Client: A phenylalanine stands out at this site, flanked by lysines where a helix of the target ends. The target is a PIN domain-containing protein from Nonlabens, possibly just one domain of it: MKDRIFVDSNIFIYLLDSKNLQKQRKAGSFLKSIEEADVQISTQVVKEFCNVMINKFKLSETTVRDSLSLFSRMSIADTPISLIQKAIQLKYKYQLQFYDSIIVAAALETHCNILYSEDMQHSQSIEGLQIINPFQN

The starting binder is a nanobody, numbered sequentially along its chain: EVQLVESGGGLVQPGGSLRLSCAASGRTSSLKIMGWFRQAPGQEREFVALIYLSSGSTDYSDSAKGRFTISRDNAKNTVYLQMNSLKPEDTGVYFCAASELEAFAFDYWGQGTQVTVSS

Backbone model:
Amino acid sequence: MKDRIFVDSNIFIYLLDSKNLQKQRKAGSFLKSIEEADVQISTQVVKEFCNVMINKFKLSETTVRDSLSLFSRMSIADTPISLIQKAIQLKYKYQLQFYDSIIVAAALETHCNILYSEDMQHSQSIEGLQIINPFQN
Amino acid sequence: EVQLVESGGGLVQPGGSLRLSCAASGRTSSLKIMGWFRQAPGQEREFVALIYLSSGSTDYSDSAKGRFTISRDNAKNTVYLQMNSLKPEDTGVYFCAASELEAFAFDYWGQGTQVTVSS
Repeated sequence: MKDRIFVDSNIFIYLLDSKNLQKQRKAGSFLKSIEEADVQISTQVVKEFCNVMINKFKLSETTVRDSLSLFSRMSIADTPISLIQKAIQLKYKYQLQFYDSIIVAAALETHCNILYSEDMQHSQSIEGLQIINPFQN
Repeated sequence: EVQLVESGGGLVQPGGSLRLSCAASGRTSSLKIMGWFRQAPGQEREFVALIYLSSGSTDYSDSAKGRFTISRDNAKNTVYLQMNSLKPEDTGVYFCAASELEAFAFDYWGQGTQVTVSS
């Protein structure tokens, strides 16, 4: 059985980080290491990636659209109000930051085994979801 | 692994021209995009130009449009940046970058070459 993994948006944004080359390289290596996995992301990842390309780098429409191929093999989840209601429950139950609780809720609702995130506590487990920092060694 | 080596930097008067080169070596057949960034002291690196190695399609920053031209050699392992009508604002270290994806996400970076435009 393949693991279904959820990847936090910050990991993709590091691919565009022109100040911190080390994190950029680590993010690239991590994404290559999971290219055969069943990867789940939120629509927020794609929106933030596009926003940086459009507004910070001011790339042409063609370059922005072509760069979406990075996401072509990933499953992309929406954030309906029912997911936000679950996130609120998780925030209060586990004392999470609210945006973290949205990410955890999305991973749980899409039946992921693993959530890759830099900003949450490495090796934490929430309702069977294991949270892993991909940049820890 | 891919190594990128820039050359062609130097000191030039305002209004002058320079041609930068970036030679890629190693596993270059995997590269899809190459490009140029630049960095003035105390500033973050800013995008200058890119070229899709297969199609030859290009993209430029606003500051480069109309003055700079990116091109590639027939073997698609060397790219050039022809810089015309140089201004003091163009002063900085110019870095070559390359991607194994047809995406704005660069895996490889050169050491940089200094361009100085002095009035």

Consultant: That phenylalanine is the target's F57, in a mostly helical site. Together with L16, M53 and L59, it meets F104 from the binder's CDR3 loop. All structures and outcomes here come from computer prediction, with nothing measured in the laboratory. Each candidate carries mutations in the binder and is compared with the parent, the best design so far.

Client: What does D to S at position 59, in CDR2, do?

Consultant: It is predicted to bind more weakly. The aspartate hydrogen-bonds to the target's S60, including its backbone, and to T63. The shorter, uncharged serine only grazes them. The binder's A105 gains contact with the target's L15, but that apparently cannot compensate.

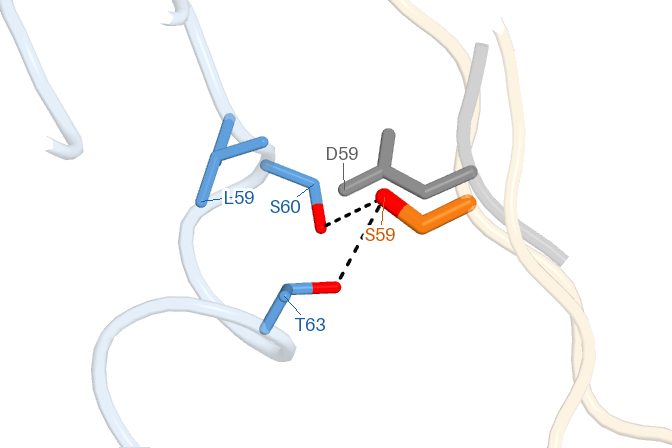
D to S at position 59 beside target L59, S60 and T63, with the old side chain gray, the new one orange and target residues blue. The close-ups each come from a single predicted structure, whose polar contacts are dashed; some don't hold up in repeat predictions, and the text doesn't count them.

Client: How about E to Y at position 100, A to S at 103 and F to W at 104, all in CDR3?

Consultant: Predicted binding is greatly reduced. In the parent, E100 forms a salt bridge with the target's K32, A103 rests against S67, and F104 sits in the hydrophobic patch. The candidate has no reliable placement, and no single mutation can be blamed.

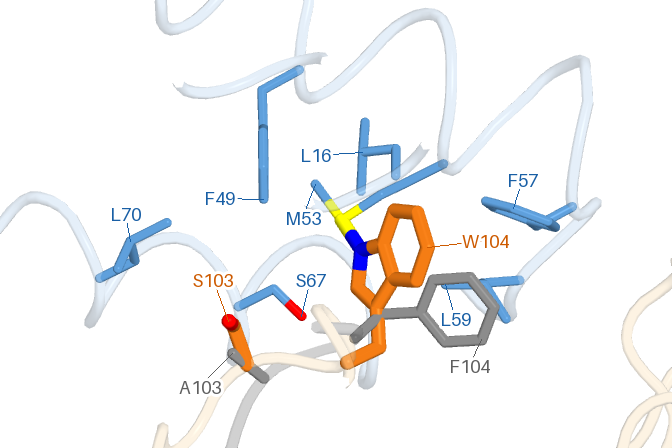
F to W at position 104 and A to S at 103, with target L16, M53, F57, S67 and L70.

Client: And D to W at position 59?

Consultant: The calculation strongly disfavors it and finds no dependable binding mode. A bulky indole probably cannot reproduce the carboxylate's hydrogen bonds to the target's S60 and T63.

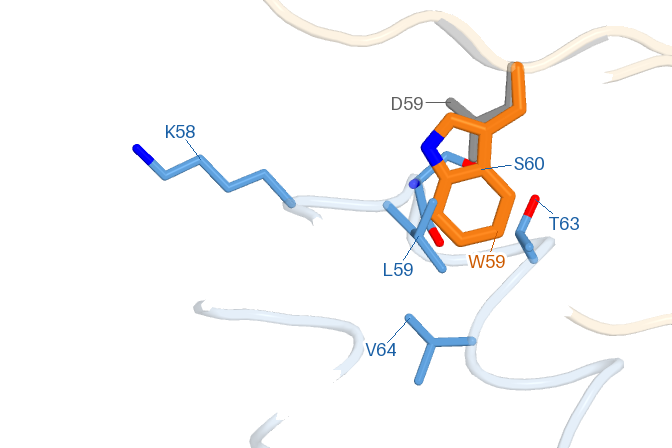
D to W at position 59, overlaid on the parent's pose near target S60 and T63.

Client: Take Y to T at position 52, A to N at 103 and F to Y at 104.

Consultant: These are expected to hurt badly. They remove the CDR2 tyrosine that hydrogen-bonds to the target's D66 and add polar groups near S67 and the hydrophobic patch. The docking is too uncertain to show which matters.

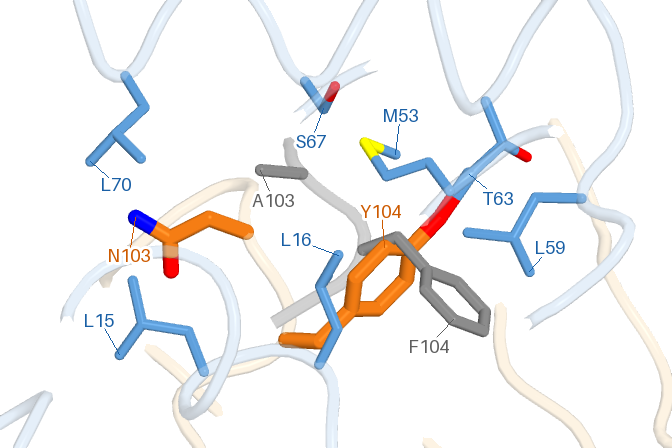
F to Y at position 104 and A to N at 103, with target L16, M53, S67 and L70.

Client: What about L to D at position 50, F to W at 104 and D to G at 107?

Consultant: This candidate is predicted to bind far more weakly, with no trustworthy pose. The parent's L50, in CDR2, only brushes the target's T63, as D107 in CDR3 does K32. The larger ring at 104 or the new charge at 50 could be responsible.

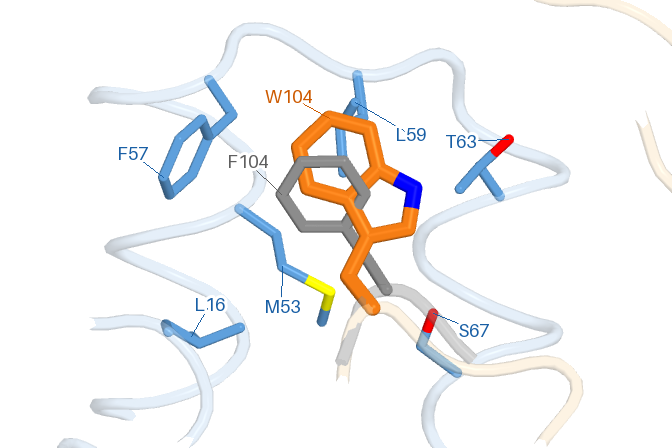
F to W at position 104, overlaid on the parent's pose among target L16, M53, F57 and L59.

Client: Suppose the only mutation is F to R at position 106.

Consultant: It is predicted to diminish binding sharply, leaving the complex poorly defined. The parent's F106 has no persistent target contact, so contacts don't explain this. Its ring may support the shape of CDR3.

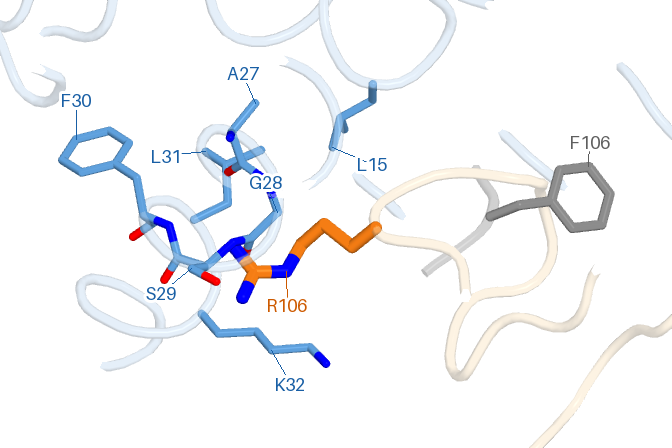
F to R at position 106, overlaid on the parent's pose near target L15, G28, L31 and K32.

Client: How do D to F at position 59, E to Y at 100 and F to Q at 106 fare?

Consultant: They are heavily disfavored by the calculation, and no clear arrangement emerges. The candidate gives up the aspartate that bonds to the target's S60 and T63, the glutamate paired with K32, and the ring at 106. Their effects cannot be separated.

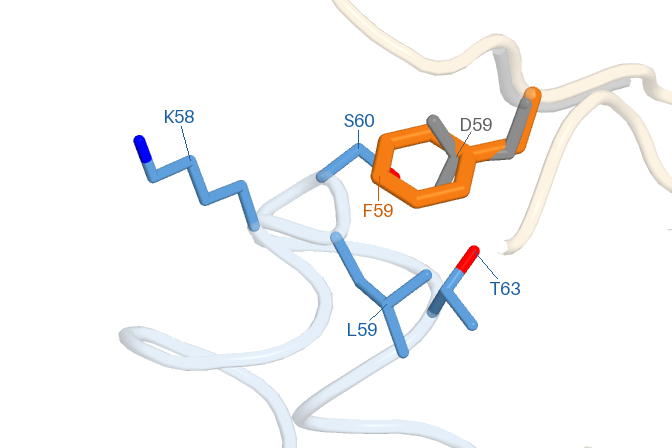
D to F at position 59, overlaid on the parent's pose near target L59, S60 and T63.

Client: And L to Y at position 50 alone?

Consultant: Predicted binding is much reduced, with no convincing pose. Losing the leucine's faint contact with the target's T63 hardly explains that. Perhaps this spot tolerates neither extra bulk nor polarity.

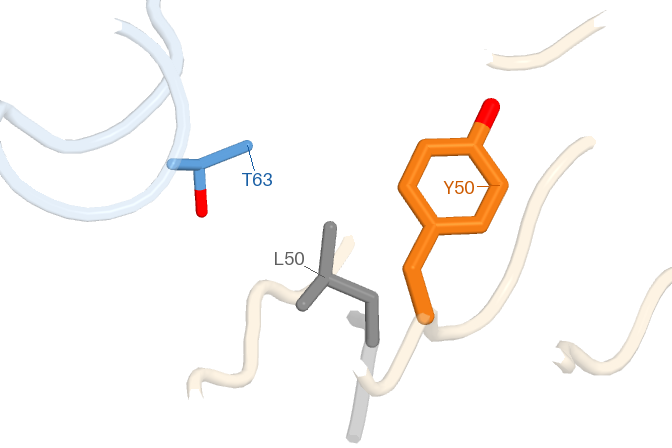
L to Y at position 50, with target T63.

Client: What happens with E to N at position 102, A to G at 105 and D to P at 107?

Consultant: This candidate is predicted to bind more tightly and becomes the parent. All three original CDR3 residues only skim the target. Now the backbone of N102 hydrogen-bonds to the target's S69, and P107 nestles against L15, R25 and G28, while G105 stays in light contact. The binder's L101 also gains the target's L15 and L31, and A103 gains L70, although Y52 loses its bond to D66. Proline may stiffen the loop and suit this surface better than a charge, but the credit belongs to the set.

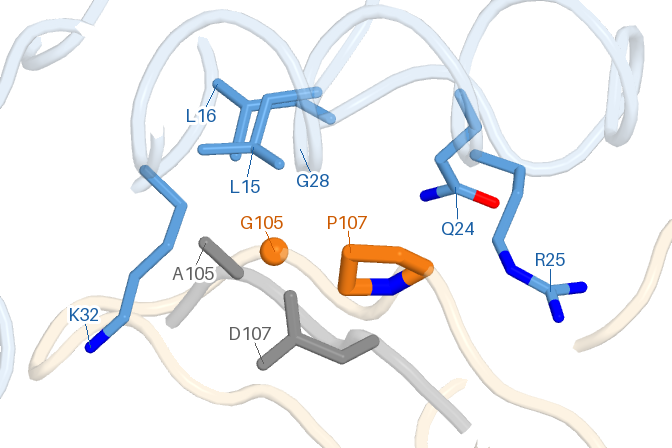
D to P at position 107 and A to G at 105, with target L15, L16, R25 and G28.

Client: What does F to Y at position 104 do by itself?

Consultant: It is expected to hurt a great deal. Tyrosine still lies against the target's M53, F57 and L59, but loses the contact with L16 and the backbone hydrogen bond to S67. The added hydroxyl probably fits poorly among these nonpolar side chains.

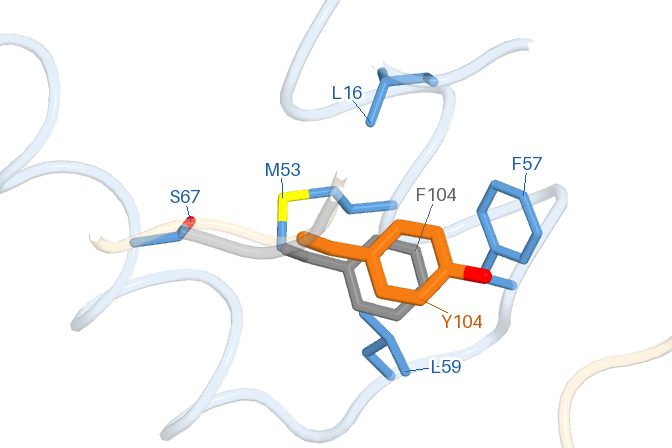
F to Y at position 104, with target L16, M53, F57, L59 and S67.

Client: And A to S at position 103 by itself?

Consultant: Predicted binding is improved, so the serine is carried forward. It keeps alanine's contacts with the target's S67 and L70 and adds a hydrogen bond to the backbone of S67. The binder's L101 also reaches the target's K32. A hydroxyl seems to help here because it finds a partner while adding little bulk.

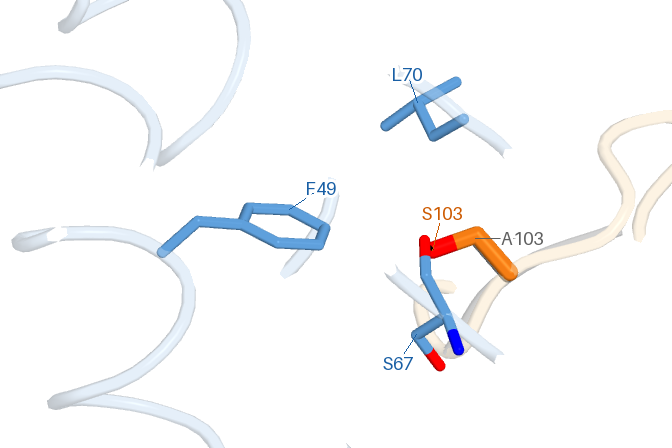
A to S at position 103, with target F49, S67 and L70.

Client: Consider S to D at position 30, S to R at 57 and F to W at 104.

Consultant: The calculation strongly disfavors them and cannot place the binder reliably. Neither serine, in CDR1 and CDR2 respectively, has a lasting target contact in the parent. That makes tryptophan the natural suspect, though the new charges could contribute.

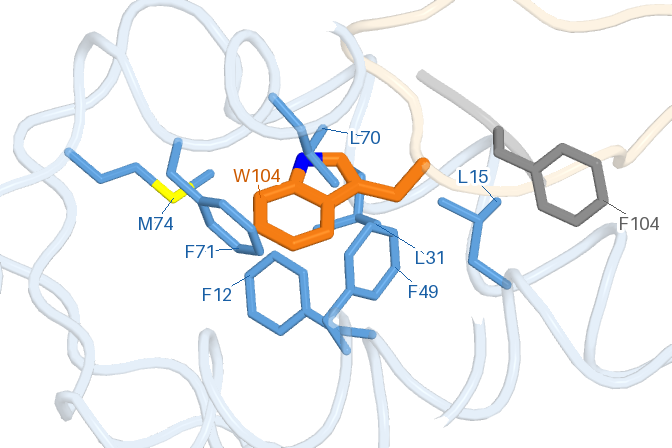
F to W at position 104, overlaid on the parent's pose with target L15, L31, F49 and L70.

Client: What about D to V at position 59, S to A at 103 and Y to R at 108?

Consultant: This one is predicted to bind far more weakly. The binder shifts: V59 meets the target's F57 instead of bonding to S60 and T63, and A103 moves to L15 and F49. R108 loses the contact that the CDR3 tyrosine makes with R25. Framework residues E1 and E44 lose their salt bridges to the target's R25 and K19, and fresh contacts elsewhere apparently fall short.

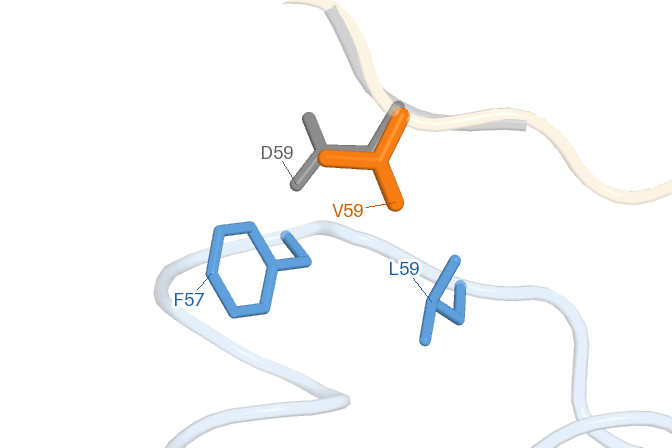
D to V at position 59, with the parent overlaid on the candidate's pose near target F57 and L59.

Client: How about Y to F at position 52, E to R at 100 and S to H at 103?

Consultant: They are predicted to diminish binding severely, with no well-defined complex. Arginine could repel the target's K32, which E100 touches, and histidine may be too large for serine's place beside S67. Neither idea is tested separately.

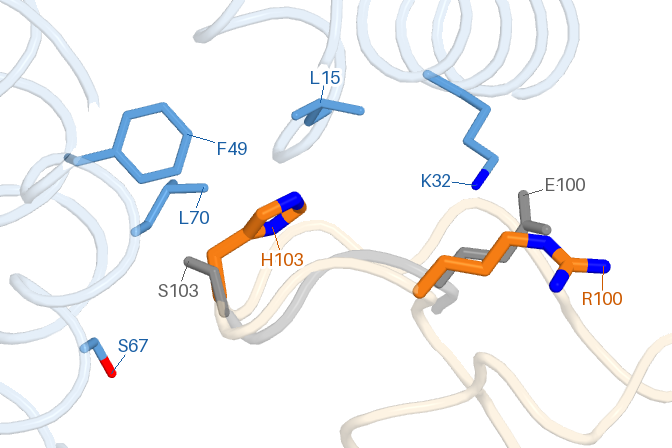
S to H at position 103 and E to R at 100, with target K32, S67 and L70.

Client: And L to M at position 101, F to P at 104 and F to E at 106?

Consultant: Predicted binding is reduced. The binder docks differently, with M101 leaving the target's L15, L31, K32 and L70 for a surface including I13, Y14, V52 and F57. P104 makes no steady contact. E106 trades the parent's backbone bond to Q24 for one to K56 and a salt bridge with K19. Given the changed pose, this says little about each residue's fit in the original one.

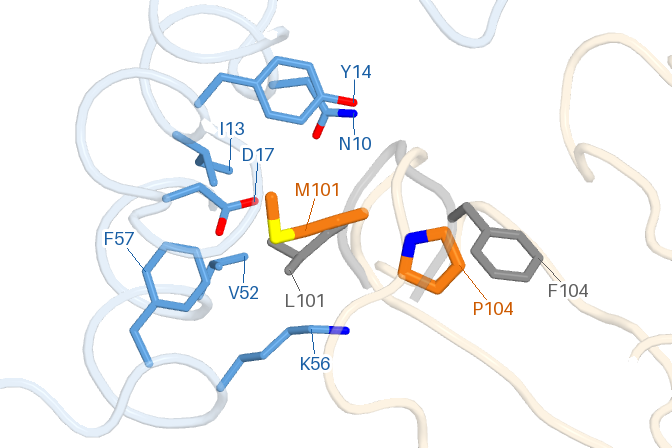
L to M at position 101 and F to P at 104, with the parent overlaid on the candidate's pose near target I13, Y14, V52 and F57.

Client: What of Y to G at position 52, L to K at 101 and F to Y at 104?

Consultant: These are expected to hurt greatly, and the pose is unresolved. Tyrosine at 104 is already disfavored alone. Lysine also puts a charge where L101 meets the target's leucines, and glycine removes a ring near T63 and D66.

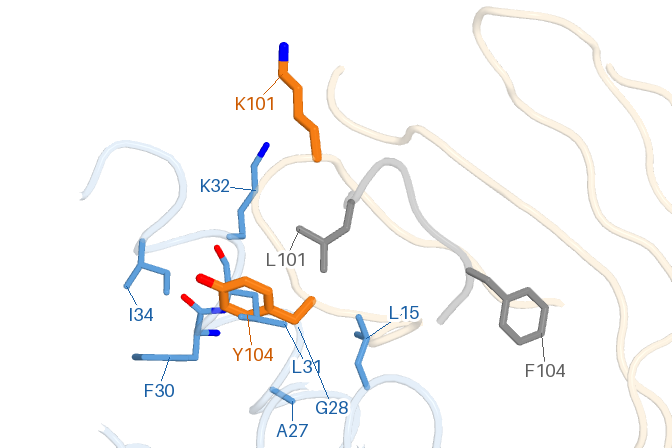
F to Y at position 104 and L to K at 101, overlaid on the parent's pose with target L15, L31 and K32.

Client: Take S to F at position 29, Y to F at 52 and E to Y at 100.

Consultant: Together they are predicted to boost binding, making this the parent. F52 settles against the target's T63 and D66, which the tyrosine only grazes. Y100 keeps the contact with K32, plausibly along the lysine's nonpolar stem. The binder's F29, in CDR1, has no steady contact, while its Y108 gains a hydrogen bond to the target's S29. No mutation is isolated, but F52 and Y100 also appear in disfavored candidates, so context evidently matters.

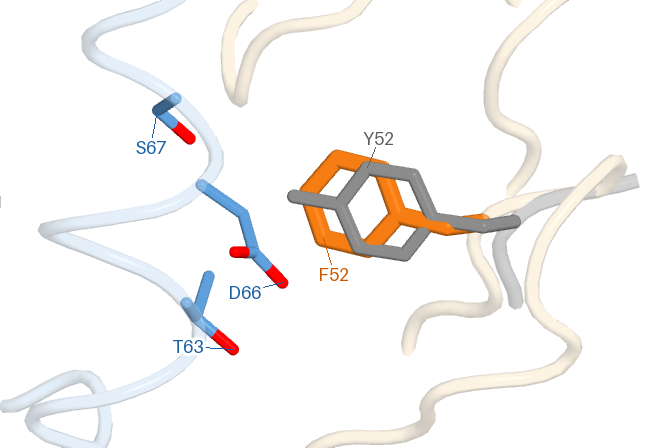
Y to F at position 52, with target T63, D66 and S67.

Client: And F to Y at position 52, S to R at 57 and F to W at 104?

Consultant: Predicted binding is greatly reduced, with no credible pose. The candidate undoes F52, enlarges a serine lying lightly against the target's T62 and D66, and replaces F104. Every candidate with tryptophan at 104 fares badly, although it never appears alone.

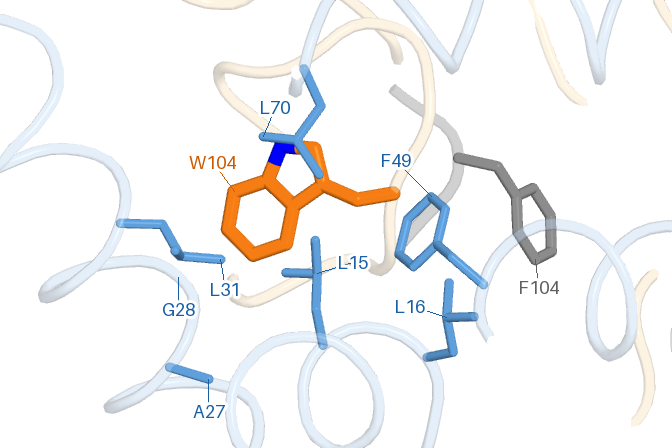
F to W at position 104, overlaid on the parent's pose with target L15, L16, F49 and L70.

Client: Which design comes out best overall?

Consultant: The one carrying F29, F52, Y100, N102, S103, G105 and P107. It is predicted to bind far more tightly than the start, with a confidently modelled interface: EVQLVESGGGLVQPGGSLRLSCAASGRTFSLKIMGWFRQAPGQEREFVALIFLSSGSTDYSDSAKGRFTISRDNAKNTVYLQMNSLKPEDTGVYFCAASYLNSFGFPYWGQGTQVTVSS

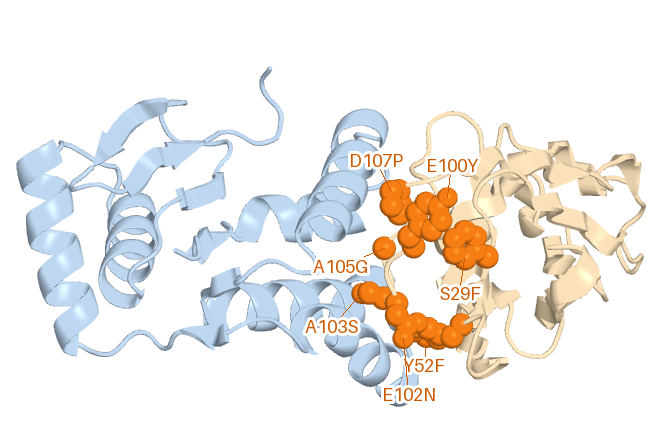
The whole final complex, with the target pale blue, the binder pale orange and side chains that differ from the start as orange spheres.

Client: So what does this target want from a binder?

Consultant: The predictions favor phenylalanine at binder position 104, against the target's L16, M53, F57 and L59, and aspartate at 59, bonding to S60 and T63. They favor a small hydrogen-bond donor at 103, beside S67, and retain leucine at 101, among L15, L31 and L70. N102, G105 and P107 are favored as one group, and F29, F52 and Y100 as another. Around these, the binder's Y108 and framework residues E1, E44, F47 and W109 extend the interface.

The calculation disfavors tyrosine at 104, serine or tryptophan at 59, tyrosine at 50 and arginine at 106, each on its own. Tryptophan at 104 also looks best avoided, though that evidence comes only from combinations.